The target is a peptidase C51 domain-containing protein.

Target sequence: MSEPHWITRARGYLGMREIPGPKHEPRILKFWEQIKAPFRDDETSWCGAFVGGVLAESGLPIAQGAAAARSWLKLPTKLASPVVGCIVIFWRGTPQGWSGHVGFVVGRDTNGNLMVLGGNQGDMVSIKPFSKDRVLGYRWPDPASKPNASLPLLASDGRVSTNEA

Starting minibinder sequence: RLSPGVEEGVKDGRLYLAYKAKGEELIIKADKEQPMVLIYDEYGDPIMPVKVNENPLRLVFPEPDSEEDRRLIDALKKVADDILSLYRRSQ

The structures and binding effects described here all come from computation, and none is an experimental measurement.

Trial 1 made two changes to the binder, Leu26Arg and Pro46Ser. Leu26, on strand 3, lay against target Trp98, while the loop residue Pro46 sat among target Phe39, Thr44, Ser45 and Ala67. Computed binding fell sharply, and the starting sequence remained the working design. The variant could not be placed reliably on the target. Either a charge beside the tryptophan or the loss of the rigid proline ring could have been responsible.

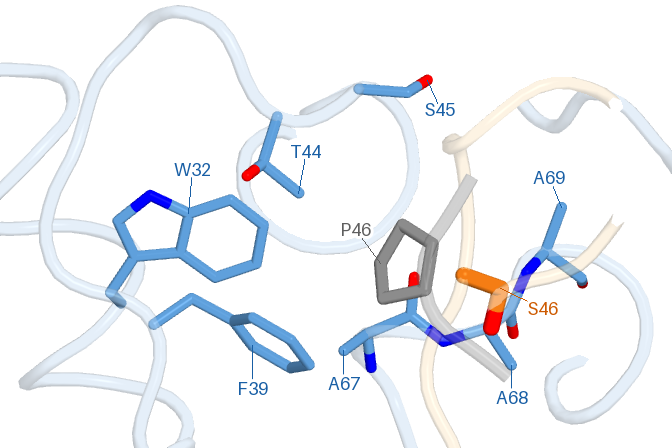
Pro46Ser is overlaid on the starting pose near target Phe39, Thr44, Ser45 and Ala67, with the old side chain gray, the new one orange and target residues blue. In every panel, a dashed line is a polar contact in that particular model; the description keeps to bonds found in a majority of the models.

Trial 2 paired Tyr43Glu with Pro46Lys in the same binder loop. Tyr43 had rested on target Arg92, Gly93 and Ser99, and Pro46 on the patch around target Phe39. The pair was predicted to destabilize the complex severely and was dropped. No dependable binding mode emerged. A long, charged lysine may fit poorly in the proline's place, though losing the tyrosine ring could also have mattered.

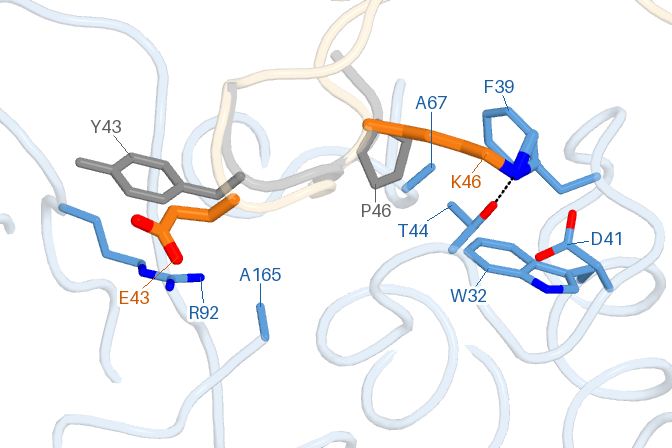
Pro46Lys and Tyr43Glu are shown with target Phe39, Thr44, Ala67 and Arg92.

Trial 3 combined Glu24Asp and Pro49Gly. Binder Glu24, on strand 3, hydrogen-bonded to the backbone of target Gly97 and Trp98, and Pro49, on strand 5, touched target Pro38. The changes were predicted to be harmless, but offered no gain and were not kept. Asp24 lost the hydrogen bonds while still touching Trp98, and Gly49 only grazed Pro38, suggesting that the lost contacts contributed little.

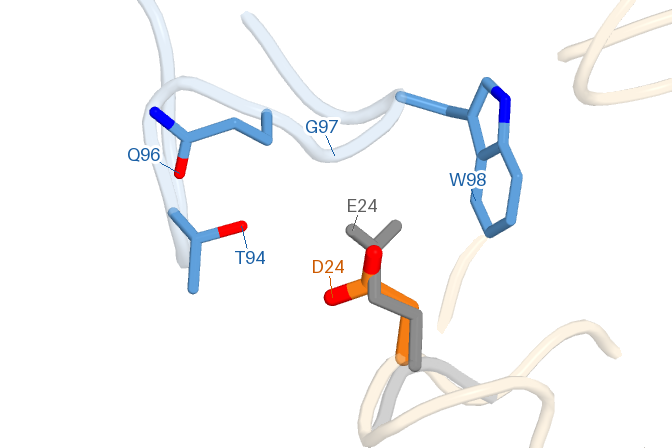
Glu24Asp is shown beside target Thr94, Gln96, Gly97 and Trp98.

Trial 4 introduced Glu68Leu in the binder's first helix, where the glutamate had only brushed target Arg70 and Trp98. Computed binding went up, and the change entered the working design. Leu68 packed against both residues, although binder Asp65 lost its salt bridge to target Lys74. Leucine probably offered a better nonpolar partner for the indole ring and the arginine's hydrocarbon stem.

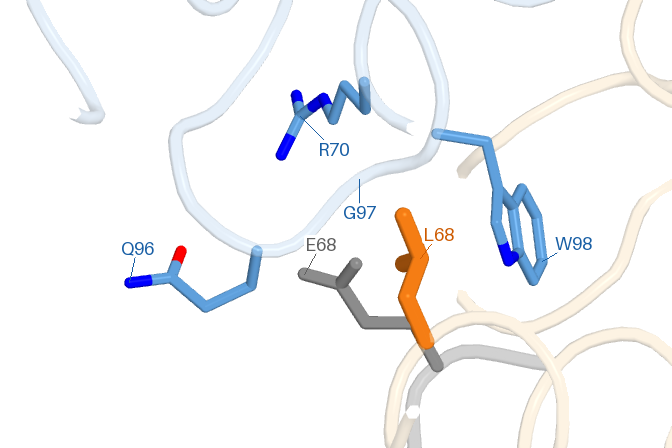
Glu68Leu is shown with target Arg70 and Trp98.

Trial 5 tested Asp31Gln with Leu72Tyr. The binder's loop residue Asp31 formed a salt bridge with target Arg40, and its helix residue Leu72 leaned on target Trp98. The predicted effect was strongly negative, so neither change was retained. Both Gln31 and binder Glu33 were left without a salt bridge to Arg40. Tyr72 hydrogen-bonded to the Trp98 backbone, and binder Glu24 gained a bond to that residue too. Lost charge pairing or crowding by the tyrosine may have outweighed these additions.

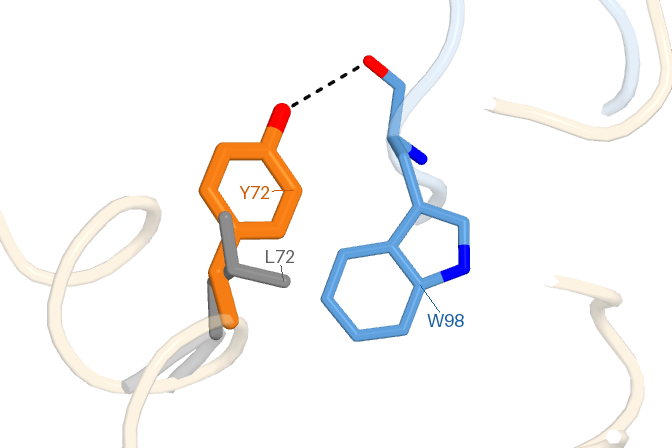
Leu72Tyr is shown next to target Trp98.

Trial 6 made the single change Gln34Phe, at a loop position in marginal contact with target Pro38 and Arg40. It was predicted to be very harmful and was set aside. Phe34 packed against both residues, and the salt bridge from binder Asp65 to target Lys74 returned. These contacts do not explain the decline.

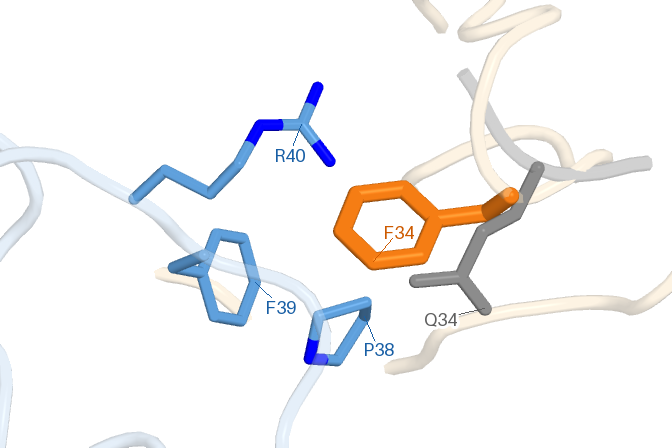
Gln34Phe is shown with target Pro38, Phe39 and Arg40.

Trial 7 brought together Ile47Trp and Ser66Tyr. Ile47, on binder strand 5, contacted target Trp98, while the loop residue Ser66 scarcely reached target Lys74. Computed binding went down, leaving the working design unchanged. Trp47 still met Trp98, and Tyr66 lay against target Leu73 and Lys74. Binder Asp65 traded its packing against Lys74 for a salt bridge. One or both aromatic rings may have been too bulky, but their effects were not separated.

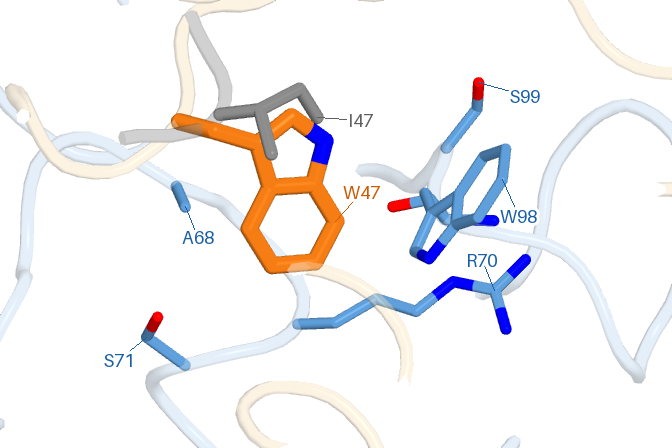
Ile47Trp is shown among target Ala68, Arg70, Ser71, Trp98 and Ser99.

Trial 8 tried Pro46Met alone, replacing the ring that nestled among target Phe39, Thr44, Ser45 and Ala67. The change was predicted to destabilize the complex greatly and was discarded. The binder's position on the target became uncertain. Since methionine is also nonpolar, proline's compact shape or its restraint of the loop probably mattered more than hydrophobicity alone.

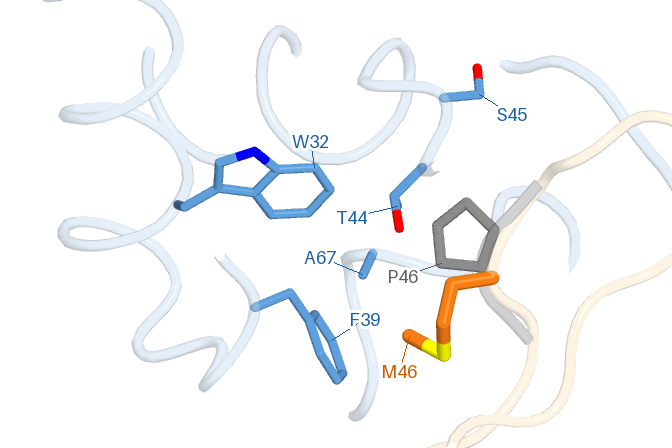
Pro46Met is shown with target Trp32, Phe39, Thr44, Ser45 and Ala67.

Trial 9 combined Glu25Ile and Ile47Leu. Glu25, on binder strand 3, had no lasting contact with the target, whereas Ile47 touched target Trp98. The predicted effect was positive, and both changes were carried forward. Ile25 likewise made no steady contact, Leu47 stayed against Trp98, and binder Leu68 gained a backbone hydrogen bond to that tryptophan. Leucine's different branching may have let Trp98 settle better, although isoleucine at position 25 could also have helped by favoring the strand.

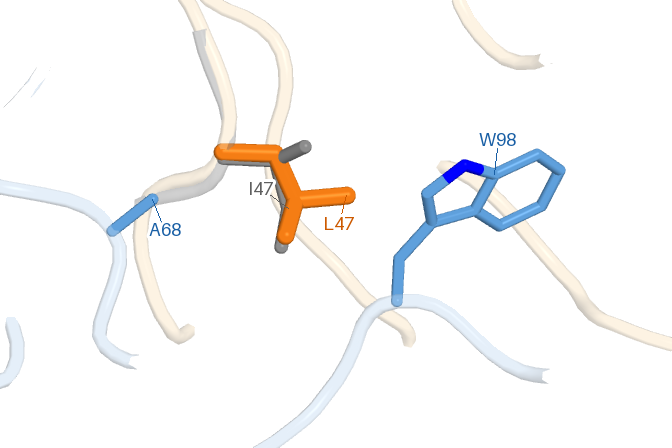
Ile47Leu is shown beside target Ala68 and Trp98.

Trial 10 made the change Leu26Tyr, at another leucine lying against target Trp98. Computed binding dropped steeply, so Leu26 stayed. The tyrosine found no consistent target contact, and binder Glu24 lost its packing against target Gly97 and its hydrogen bonds to target Thr94 and the Trp98 backbone. The larger ring probably could not occupy the leucine's space and disturbed the fit nearby.

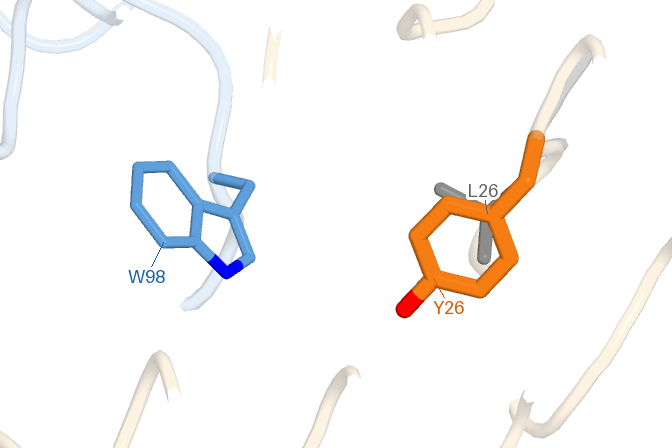
Leu26Tyr is shown with target Trp98.

Trial 11 tested Glu24Thr. In the working design, Glu24 packed against target Gly97 and Trp98 and hydrogen-bonded to target Thr94 and the Trp98 backbone. Computed binding was essentially unchanged, and the glutamate was retained. Thr24 made only glancing contact with Gly97 and Trp98. As with aspartate earlier, this suggested that the glutamate's hydrogen bonds were dispensable, perhaps because water can satisfy the same groups.

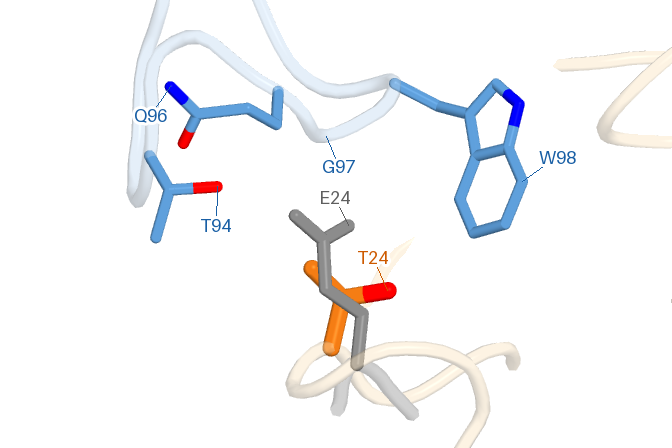
Glu24Thr is shown near target Thr94, Gln96, Gly97 and Trp98.

Trial 12 paired Leu38Phe with Leu68Ala. Leu38, on binder strand 4, touched target Pro38 and Phe39, and Leu68 lay across target Arg70 and Trp98. The pair was predicted to be harmful and was not adopted. Phe38 kept the same partners, while Ala68 preserved the backbone hydrogen bond to Trp98 but lost the packing. Elsewhere, binder Tyr40 gained contact with target Thr44, and binder Asp65 lost a hydrogen bond to target Gln64. The smaller nonpolar surface at position 68 is a plausible cause, though Phe38 may have contributed.

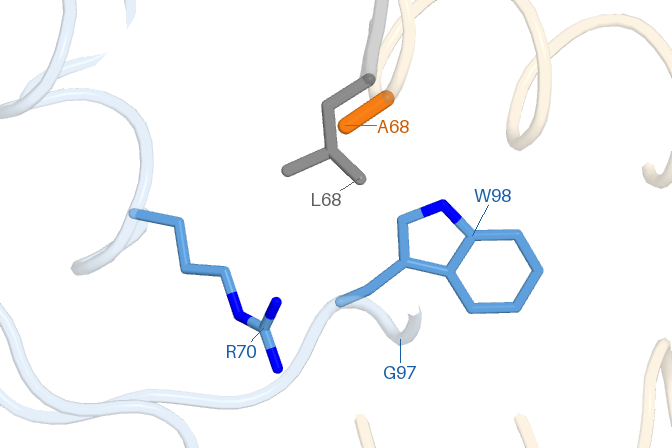
Leu68Ala is shown with target Arg70, Gly97 and Trp98.

Trial 13 altered two binder loops through Pro46Asp and Asp65His. Pro46 occupied its site beside target Phe39, while Asp65 hydrogen-bonded to target Gln64 and touched target Lys74. The predicted effect was large and negative, and the working design stood. There was no trustworthy bound arrangement from which to read contacts. The earlier proline replacements point to Pro46Asp as the likelier cause, without excluding a role for His65.

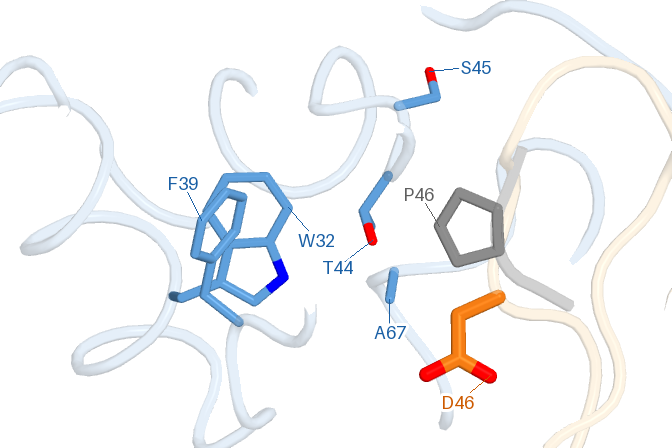
Pro46Asp is shown among target Trp32, Phe39, Thr44, Ser45 and Ala67.

Trial 14 combined Glu33Asn and Leu47Glu. The binder's loop residue Glu33 now made only faint contact with target Arg40, and Leu47 rested on target Trp98. Computed binding went far down, and both changes were dropped. Asn33 had no regular target partner. Glu47 still touched Trp98, but the backbone hydrogen bond from binder Leu68 to that residue disappeared. Placing a carboxylate in this nonpolar cluster was probably costly, although it was not tested alone.

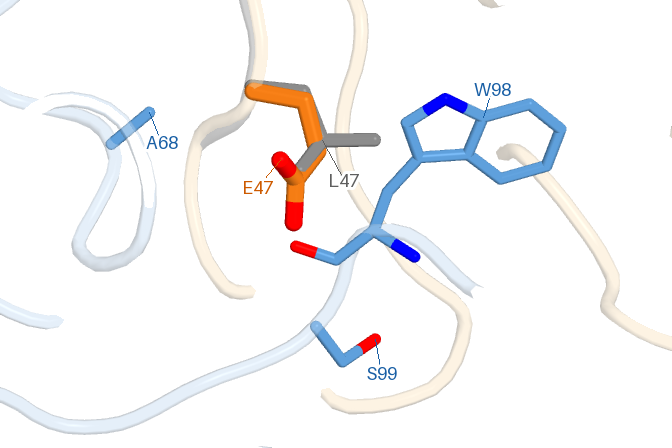
Leu47Glu is shown with target Ala68, Trp98 and Ser99.

Trial 15 replaced two binder aspartates through Asp41Ser and Asp65Thr. Asp41, on strand 4, touched and hydrogen-bonded to target Ser99, while Asp65 bonded to target Gln64 and lay against target Lys74. Together the changes were predicted to stabilize the complex, and they joined the working design. Ser41 kept the Ser99 contacts, and Thr65 packed against and hydrogen-bonded to both Gln64 and Lys74. Binder Tyr40 and Tyr43 gained packing against target Thr44 and Gly93, respectively. Binder Gly44 formed a backbone-to-backbone hydrogen bond with target Ser45, against which binder Asp45 no longer packed. Small, neutral hydroxyl groups may have allowed a closer fit, but neither change can be credited alone.

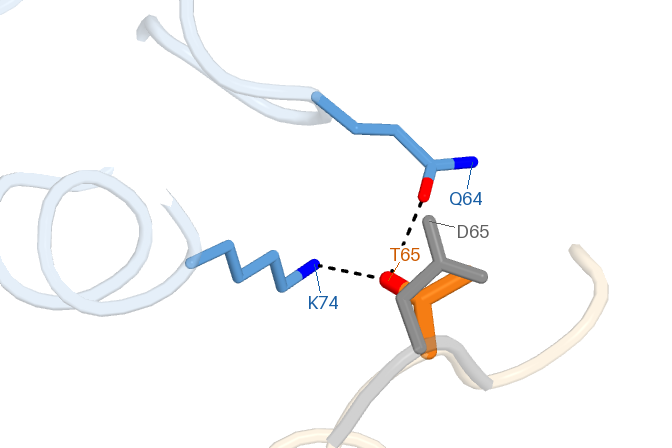
Asp65Thr is shown beside target Gln64 and Lys74.

The best design overall carried Glu25Ile, Asp41Ser, Ile47Leu, Asp65Thr and Glu68Leu. Its computed binding was far better than that of the start, and its interface was predicted with confidence.

Final sequence: RLSPGVEEGVKDGRLYLAYKAKGEILIIKADKEQPMVLIYSEYGDPLMPVKVNENPLRLVFPEPTSELDRRLIDALKKVADDILSLYRRSQ

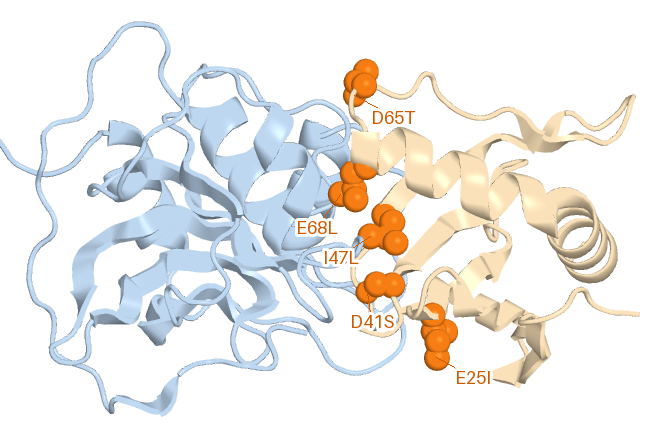
The whole final complex is shown with the target pale blue, the binder pale orange and the side chains that differ from the start as orange spheres.

The predictions favored a binder that surrounds target Trp98 with medium-sized aliphatic side chains, here leucines at binder positions 26, 47, 68 and 72. They also favored proline at position 46, against target Phe39, Thr44, Ser45 and Ala67, since every variant without it lost a reliable binding mode. Small hydroxyl residues at binder positions 41 and 65 were favored as a pair, facing target Ser99 at one site and Gln64 and Lys74 at the other. Binder position 24 tolerated shorter polar residues, and position 49 accepted glycine in the one pairing tried.

The predictions argued against replacing binder Pro46 or introducing Tyr26 or Phe34. With less certainty, because the changes came in pairs, they also disfavored aromatic rings at binder positions 47 and 72, charges at 26 and 47, alanine at 68, and loss of the Asp31 salt bridge to target Arg40. Added contacts alone did not ensure better computed binding, which appeared to depend more on side chains of suitable size and shape around target Trp98 and Phe39.